# Editing a minibinder against UPF0102 protein VIBNI_A0216

The target is UPF0102 protein VIBNI_A0216, from Gammaproteobacteria.

Target sequence: MKLFNRRALGEKYEALASKHLIGKGLSLIESNFNTKVGELDLIMSEQNTLVFVEVKYRKQSQFGHAAEMVTPAKQKKIVKTAMLWLRKNNLSPYNTDFRFDVVAIHDNGRDIEWIKNAITQG

Starting binder sequence: SEEEERERRRRRRRQFLELARWMIEDMKEFIREKKNGGDDDDEDEKELEEVFKDFLEIYDKIEKEEEEEEEQ

Here is the predicted structure of the unmutated complex.
């Protein structure tokens, strides 16, 4: 796959991550929330908790330090975009249970790593 | 139960404060840049500015309440 077809590649791995998490009991609310201020790959729910999921792909299997896979700048962009999503859905960040997860997909989809609370604020 | 709900609210409040402390300078800078930029018509950026102002207002209120509780 060529690098300049990044949308098709991203959609493939987002779908794989979504399917994986649905199999773990989560429900999909929305995918590919795109704004001028940032993007959210998957917005899901686990019971009464919103789960904002960043999907990462690596061609070769690297040992997963999922927090290292998302830079601090990207983490802050994800959080800002999530705050906007909450507002557009009439939700408050102080009255809503939510978290940020990372799904890392390695080895052409054969290895899927799900890291809960992978974007930490401290 | 009421006790479980109260603990859940405390946890949300703590998570909110931790997020705010991590993001506060970015939020303030965003608001400042929007004020100085003047020529931004993007609806998402306008809405995010309002979200950040509300966020900072709530943060200040909660932080003040915690200071008052510690003084007692």
């Amino acid at each position: 796959m060529k690098l300049f077809n990044r949308r098709a590649l991203g959609e493939k791995y987002e779908a794989l991550a979504s399917k994986h998490l649905i199999g773990k009991g989560l429900s999909l609310i929305e995918s590919n929330f795109n704004t001028k201020v940032g993007e959210l790959d998957l917005i899901m729910s686990e019971q009464n908790t919103l789960v904002f999921v960043e999907v990462k792909y690596r061609k070769q299997s690297q040992f997963g330090h999922a927090a290292e896979m998302v830079t601090p700048a990207k983490q802050k962009k994800i959080v800002k975009t999530a705050m906007l999503w909450l507002r557009k859905n009439n939700l408050s960040p102080y009255n809503t249970d939510f978290r940020f997860d990372v799904v890392a997909i390695h080895d052409n989809g054969r290895d899927i790593e799900w890291i809960k609370n992978a974007i930490t604020q401290g | 139960s009421e006790e479980e709900e109260r603990e859940r609210r405390r946890r949300r409040r703590r998570q909110f404060l931790e997020l705010a402390r991590w993001m506060i300078e970015d939020m303030k800078e965003f608001i400042r840049e929007k004020k100085n930029g003047g020529d931004d018509d993007d609806e998402d950026e306008k809405e995010l500015e309002e979200v950040f102002k509300d966020f900072l207002e709530i943060y200040d209120k909660i932080e003040k309440e915690e200071e008052e509780e510690e003084e007692q």

All structures and outcomes here are computed predictions, and none has been confirmed by experiment.

## Leu19His/Asp44Glu

The starting binder is our template, the design against which variants are compared. Its Leu19, in helix 1, packs against target Val79, Phe98 and Gln121. Its Asp44, in helix 2, touches target Thr35 and Leu84 and forms a salt bridge with Lys88.

The binder carrying Leu19His/Asp44Glu is predicted to underperform the template by a wide margin. His19 only grazes Phe98, while Glu44 trades the salt bridge for a hydrogen bond to the backbone of target Lys36. A polar ring probably suits the greasy patch around Val79 poorly, though either edit could contribute.

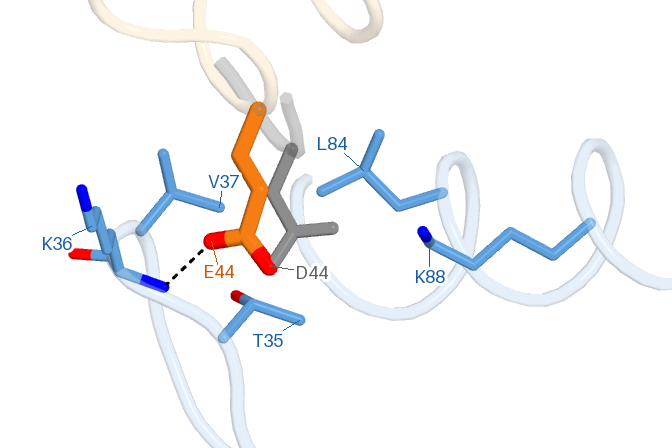
Asp44Glu beside target Thr35, Lys36, Val37, Leu84 and Lys88, with the old side chain gray, the new one orange and target residues blue. These views use one predicted model apiece and draw its polar contacts as dashes; the text follows the consensus of the predictions, so the two can differ.

## Leu19Asn/Ile58Lys

Binder Leu19 changes again, now with Ile58, which rests on target Tyr94 from helix 2.

With Leu19Asn/Ile58Lys, predicted binding comes out far weaker than for the template. Lys58 still reaches Tyr94, but Asn19 has no lasting contact, and binder Trp22 and Met23 lose interactions with target Lys76. Removing the leucine's hydrophobic surface may loosen helix 1 more widely.

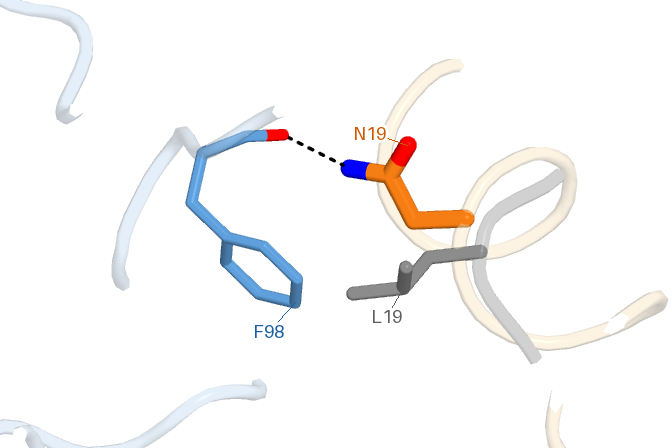
Leu19Asn near target Phe98, with the old binder laid onto the new pose.

## Gln15Lys/Asp42Ser/Leu48Met

Binder Gln15, in helix 1, has no stable partner. Asp42, in the loop, touches target Lys36, and Leu48, in helix 2, packs against target Val37 and Lys80.

If these edits are applied, binding is expected to stay flat. Ser42 and Met48 keep the old contacts, and Lys15 merely brushes target Phe98. Methionine seems a reasonable hydrophobic stand-in at 48.

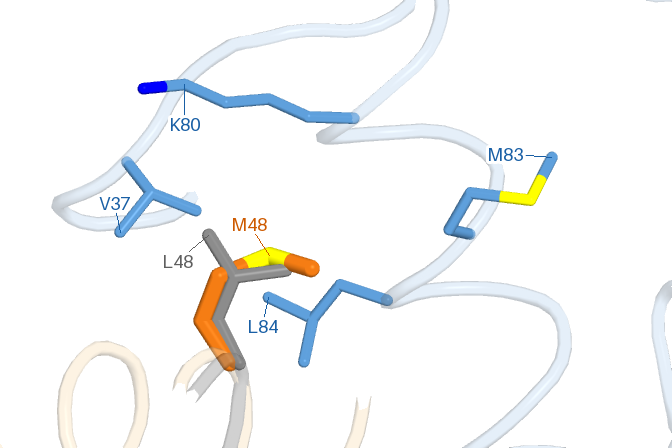
Leu48Met among target Val37, Lys80, Met83 and Leu84.

## Leu19Met/Asp44Glu/Glu50Ala

Edits at binder Leu19 and Asp44 are joined by one at Glu50, a helix 2 residue that forms a salt bridge with target Arg87.

In the model, this binder engages the target less tightly than the template does. Met19 packs against target Val79, Met83 and Phe98, and Glu44 retains the bridge to Lys88, but Ala50 hardly reaches Arg87. The lost charge pair is a plausible cause, although it is not tested alone.

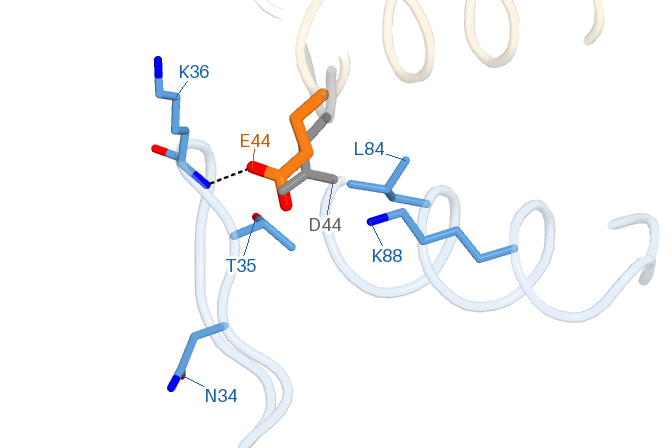
Asp44Glu with target Asn34, Thr35, Lys36, Leu84 and Lys88.

## Glu47Ala/Ile58Val

Binder Glu47, in helix 2, lies against target Leu84 and Arg87 and pairs with Lys88. Ile58 contacts target Tyr94.

This variant's predicted binding parallels the template's. Val58 still meets Tyr94, whereas Ala47 gives up the salt bridge and most of its packing. That bridge may be worth little, since exposed charges also interact well with water.

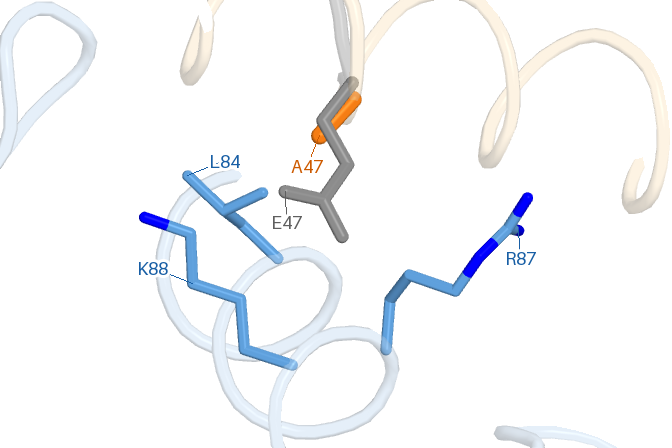
Glu47Ala facing target Leu84, Arg87 and Lys88.

## Asp26Trp/Glu45Ile/Asp54Tyr

Three binder acids are replaced. Asp26, in helix 1, pairs with target Lys76. In helix 2, Glu45 touches target Lys36 and Asp54 pairs with target Arg87.

The resulting binder is predicted to match the template. Trp26 spreads over target Lys76, Val79 and Lys80, Ile45 stays on Lys36, and Tyr54 packs against target Pro93 and hydrogen-bonds to Ser92. New packing, plus fresh salt bridges from binder Glu29 and Glu47, may offset the lost charge pairs.

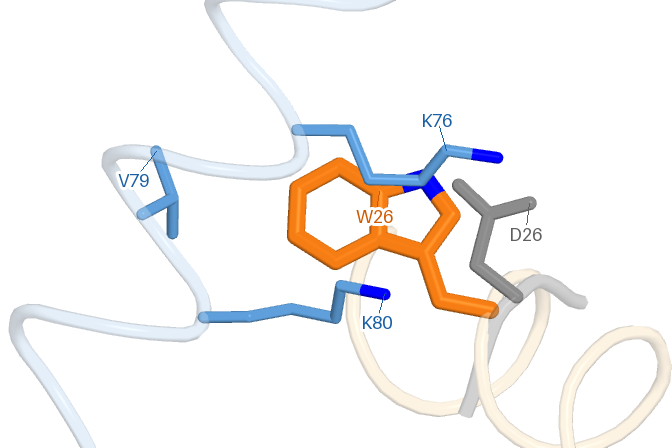
Asp26Trp with target Lys76, Val79 and Lys80.

## Asp44Glu/Glu47Asp/Glu50Asp

These edits preserve charge but change the reach of three helix 2 acids. Binder Asp44 and Glu47 pair with target Lys88, and Glu50 with Arg87.

Computed binding comes out weaker than for the template. Asp50 keeps its bridge, but neither Glu44 nor Asp47 pairs with Lys88, and Asp47 scarcely touches target Leu84. Side-chain length apparently matters here even when charge is unchanged.

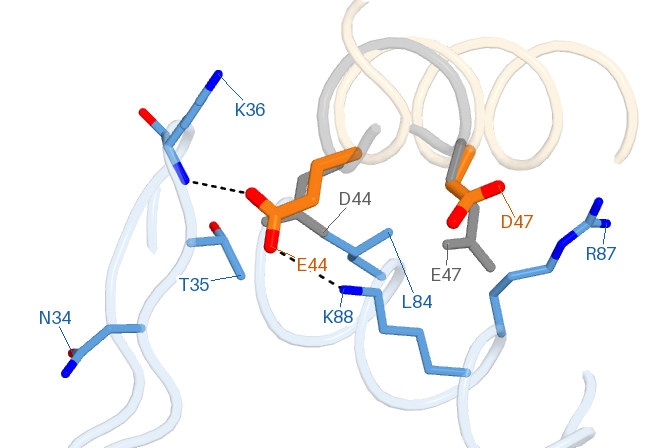
Asp44Glu and Glu47Asp near target Asn34, Thr35, Lys36, Leu84, Arg87 and Lys88.

## Phe16Tyr/Glu45Tyr/Glu50Gly

Binder Phe16, in helix 1, sits on target Pro93 and Tyr94. Glu45 touches target Lys36, and Glu50 pairs with Arg87.

If these edits are made, modelled binding goes down. Both tyrosines preserve the old contacts, and Tyr45 adds target Val37. Gly50 is the likelier problem, because it nearly abandons Arg87 and glycine tends to destabilize helices.

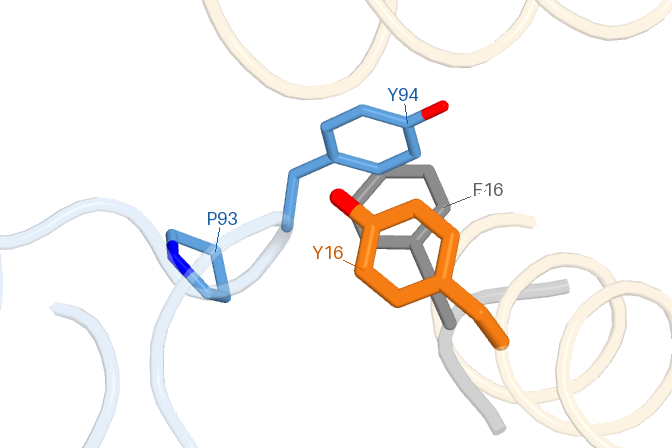
Phe16Tyr against target Pro93 and Tyr94.

## Asp44Gly/Glu50Leu/Ile58Tyr

All three positions lie in binder helix 2, where Asp44 pairs with target Lys88, Glu50 pairs with Arg87 and Ile58 rests on Tyr94.

This binder is predicted to engage the target much less tightly than the template does. Tyr58 keeps its partner, but Gly44 and Leu50 make only glancing contacts, and binder Glu47 also loses its bridge to Lys88. Helix 2 probably suffers from giving up so much charge pairing at once.

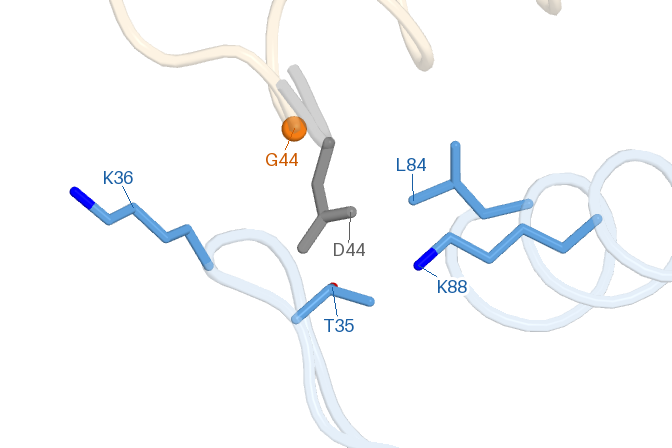
Asp44Gly near target Thr35, Lys36, Leu84 and Lys88.

## Phe16Met/Glu50Ile

Here the binder's ring on target Pro93 and Tyr94 is replaced, along with the Glu50 acid facing target Arg87.

The variant's computed binding falls short of the template's. Met16 keeps both partners, and Ile50 packs against Arg87 without being able to pair with its charge. Either the missing acid or the missing flat aromatic surface could be responsible.

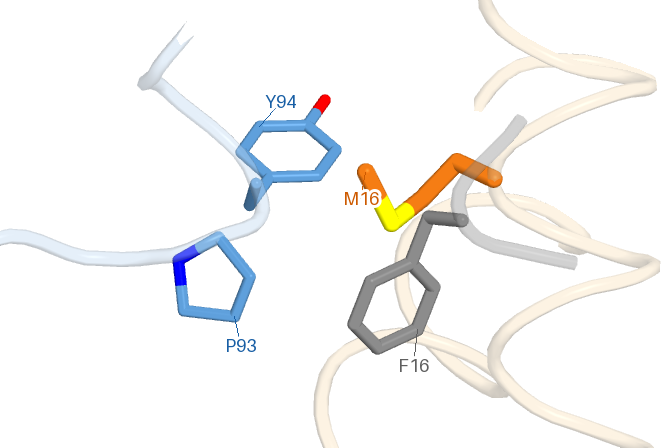
Phe16Met against target Pro93 and Tyr94.

## Met23Val/Asp26Asn/Glu50Leu

Binder Met23, in helix 1, packs against target Lys76, Val79 and Lys80. Asp26 and Glu50 form salt bridges with target Lys76 and Arg87, respectively.

The binder carrying these edits is predicted to underperform the template badly. Val23 barely reaches Val79, while Asn26 and Leu50 touch their partners without forming salt bridges. Shortening a central hydrophobic side chain and removing two acids likely weakens the hold of both helices.

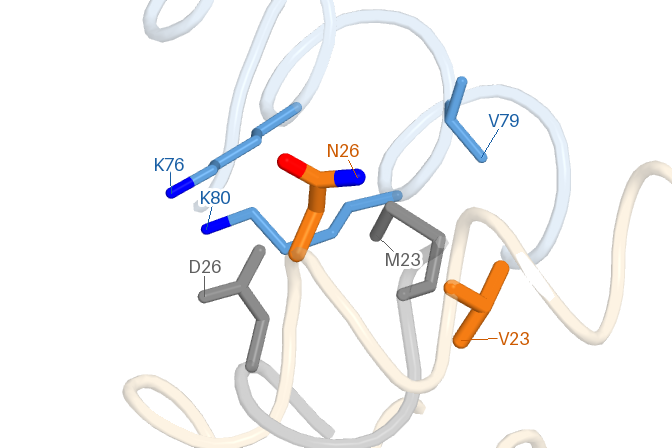
Met23Val and Asp26Asn opposite target Lys76, Val79 and Lys80.

## Arg12Leu/Leu19Asp

Binder Arg12, in helix 1, lies along target Asn95 and Thr96 and pairs with Asp97. Leu19 covers the patch at target Val79 and Phe98.

With Arg12Leu/Leu19Asp, predicted binding is far weaker, and the model finds no reliable placement for the binder. New contacts therefore cannot be read. Chemically, both swaps look mismatched, removing a positive charge beside an acid and putting a negative one against a hydrophobic surface.

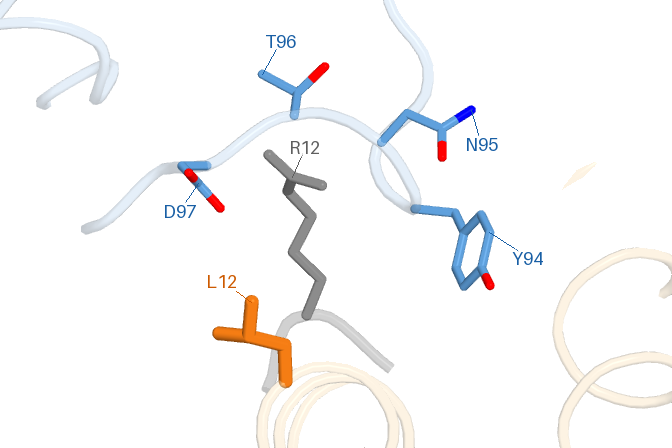
Arg12Leu with target Tyr94, Asn95, Thr96 and Asp97.

## Arg12Tyr/Asp26Tyr/Leu48Glu

Binder Arg12 pairs with target Asp97, Asp26 pairs with target Lys76, and Leu48 packs against target Val37 and Lys80.

If these edits are applied, binding is expected to drop sharply. The modelled pose is again too uncertain to interpret. Tyrosine cannot reproduce either salt bridge, and a charge beside Val37 may be costly, but the effects cannot be separated.

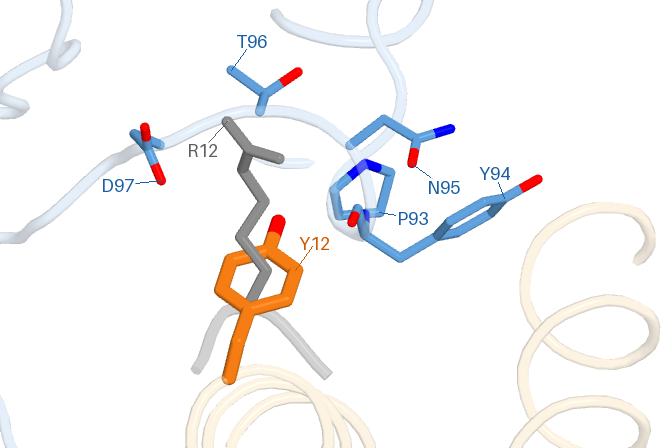
Arg12Tyr near target Pro93, Tyr94, Asn95, Thr96 and Asp97, with the variant laid onto the earlier design's pose.

## Asp44Ser/Glu45Trp/Phe52Arg

In binder helix 2, Asp44 pairs with target Lys88, Glu45 touches Lys36 and Phe52 packs against Lys80.

This binder is predicted to engage the target about as tightly as the template does. Ser44 makes only faint contacts, and Trp45 and Arg52 make no persistent ones. Binder Asp26, Met27 and Phe30 pick up target Lys80, which may compensate. Even the Asp44 salt bridge thus appears dispensable in some settings.

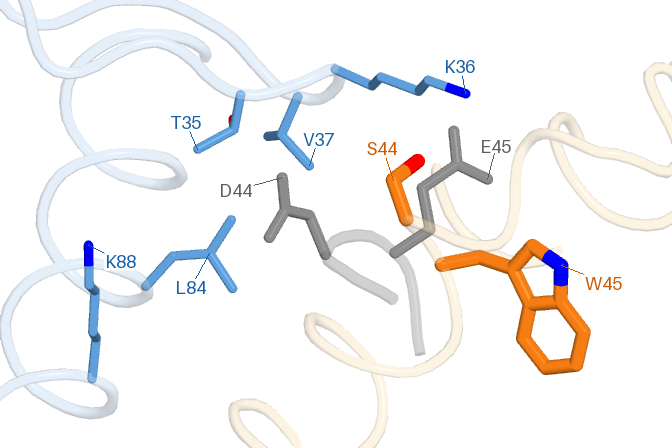
Asp44Ser and Glu45Trp near target Thr35, Lys36, Val37, Leu84 and Lys88.

## Trp22Phe/Asp26Glu/Glu68Ala

Binder Trp22, in helix 1, packs against target Gln75, Lys76, Val79 and Gln121 and has a backbone hydrogen bond with Lys76. Asp26 pairs with that lysine, while Glu68, late in helix 2, has no regular target contact.

This variant's predicted binding outperforms the template's, and it becomes the new template. Phe22 keeps Lys76, Val79 and Gln121. The longer Glu26 touches Lys76 and pairs with target Lys80, while Ala68 remains off the interface. Binder Met23 shifts toward target Met83, and Glu47 now pairs with target Arg87. A smaller ring and a longer acid may seat the helices better, though no edit can be credited alone.

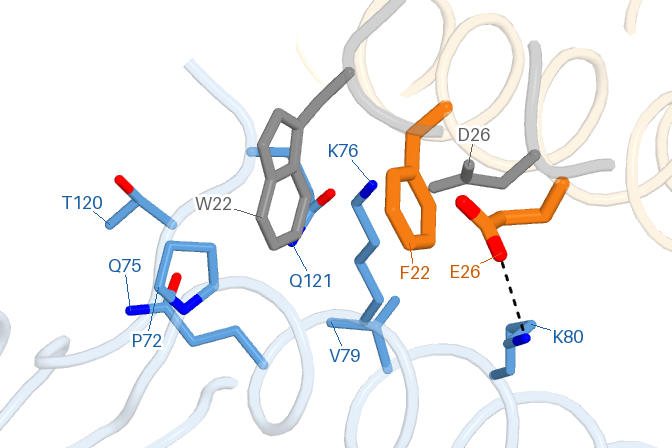
Trp22Phe and Asp26Glu with target Pro72, Gln75, Lys76, Val79, Lys80, Thr120 and Gln121.

## Glu47Tyr/Glu50Asp

In the new template, binder Glu47 and Glu50 both pack against and pair with target Arg87. Glu47 also touches target Leu84 and Lys88.

The binder carrying Glu47Tyr/Glu50Asp is predicted to underperform this template. Tyr47 keeps Leu84 and Lys88 but leaves Arg87, and Asp50 retains its bridge without the packing. Arg87 may favor glutamate's extra length, which lets it lie alongside the arginine as well as meet its charge.

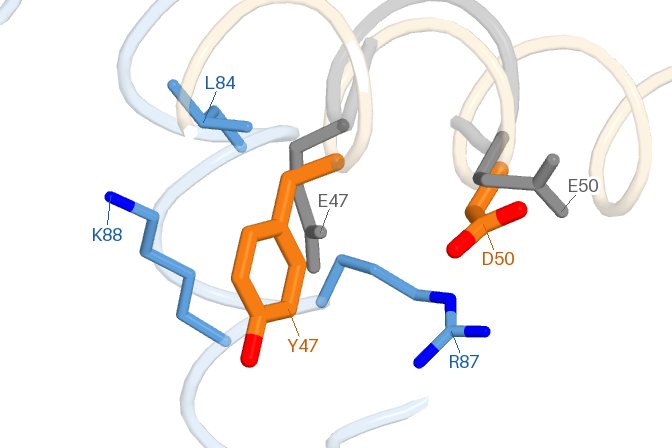
Glu47Tyr and Glu50Asp facing target Leu84, Arg87 and Lys88.

## Arg12Lys/Phe16Tyr

Binder Arg12 now packs against target Tyr94, hydrogen-bonds to its backbone and pairs with Asp97. Phe16 sits on target Pro93 and Tyr94.

With these edits, computed binding comes out about equal to the template's. Tyr16 preserves the ring's packing, but Lys12 only skims Asp97. The contacts do not explain why this costs so little, though the retained positive charge may help.

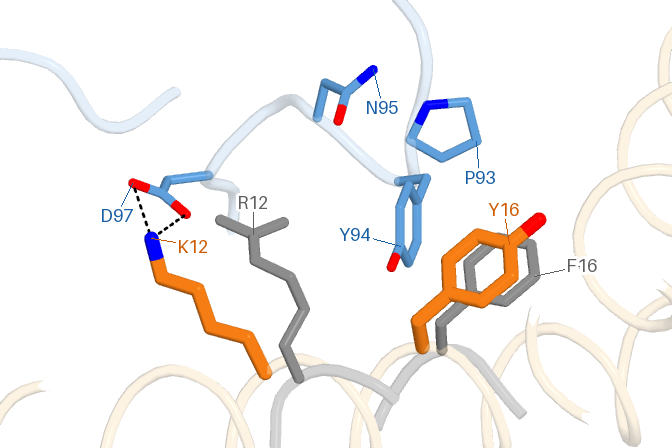
Arg12Lys and Phe16Tyr with target Pro93, Tyr94, Asn95 and Asp97.

## Gln15Lys/Asp42Ser

Binder Gln15 still lacks a stable partner, and loop residue Asp42 touches target Lys36.

If Gln15Lys/Asp42Ser is applied, predicted binding goes up, so this variant becomes the template. Lys15 makes no lasting contact and Ser42 stays on Lys36, leaving the gain unexplained by contacts. The same pair made no clear difference earlier, but that was alongside Leu48Met and on a different template.

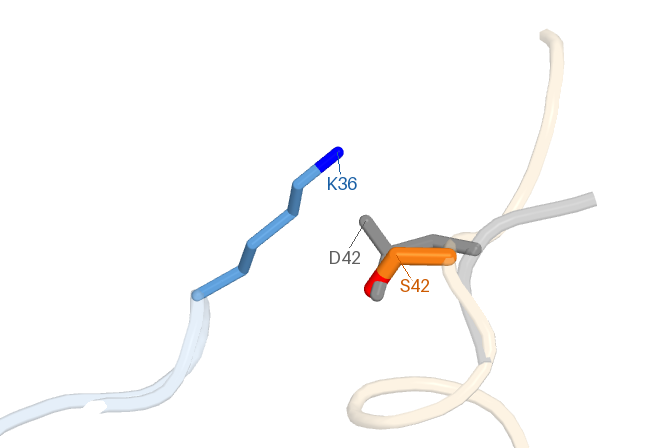
Asp42Ser beside target Lys36.

## Glu26Leu/Leu48Lys/Phe55Leu

Binder Glu26 touches target Lys76 and pairs with Lys80. In helix 2, Leu48 packs against target Val37, and Phe55 against Met83 and Pro93.

This binder is predicted to engage the target far less tightly than the template does, and no trustworthy pose emerges. Possible causes are the lost salt bridge, the smaller side chain at 55, and a lysine placed against Val37 on an already positive surface.

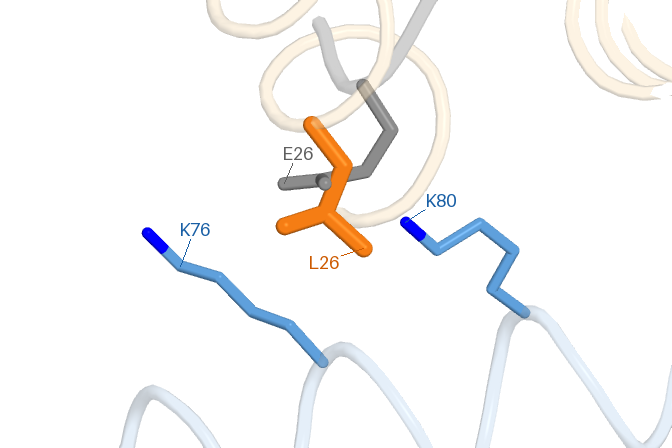
Glu26Leu near target Lys76 and Lys80.

## What this target wants from a binder

The best design carries Gln15Lys/Trp22Phe/Asp26Glu/Asp42Ser/Glu68Ala. It is predicted to bind better than the starting binder, with a confidently modelled interface.

Final binder sequence: SEEEERERRRRRRRKFLELARFMIEEMKEFIREKKNGGDDDSEDEKELEEVFKDFLEIYDKIEKEEEAEEEQ

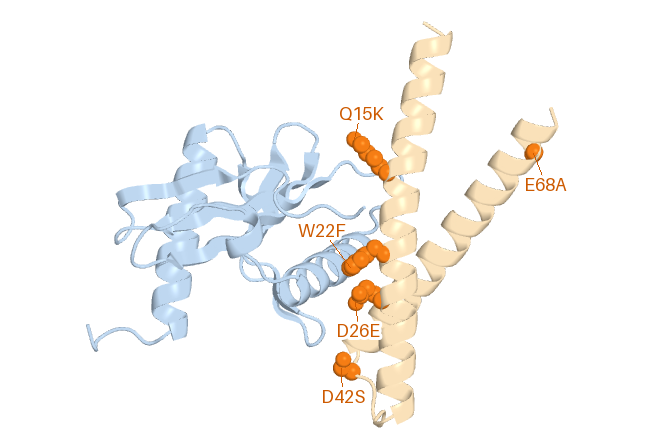
The whole final complex, with the target pale blue, the binder pale orange and side chains that differ from the start shown as orange spheres.

The predictions favor a hydrophobic center. Binder Leu19, Met23, Val51 and Phe55 gather around target Met83, with Leu19 also covering Phe98 and Phe22 meeting Val79. Position 16 suits an aromatic ring on target Pro93 and Tyr94, position 58 isoleucine or valine on Tyr94, and position 48 leucine or methionine on Val37.

Around this center, they favor complementary charges: a basic residue at binder 12 near target Asp97, glutamate at 26 for Lys80, and acids along helix 2 for Arg87 and Lys88. The acids at 44, 47 and 54 each prove replaceable in some combination, whereas every variant that changes Glu50 is predicted to bind less well.

Since edits always come in groups, these preferences remain inferences. The predictions argue against polar or charged residues at binder 19, charges at 48, uncharged residues at 12, glycine in helix 2, and replacing the glutamate at 50.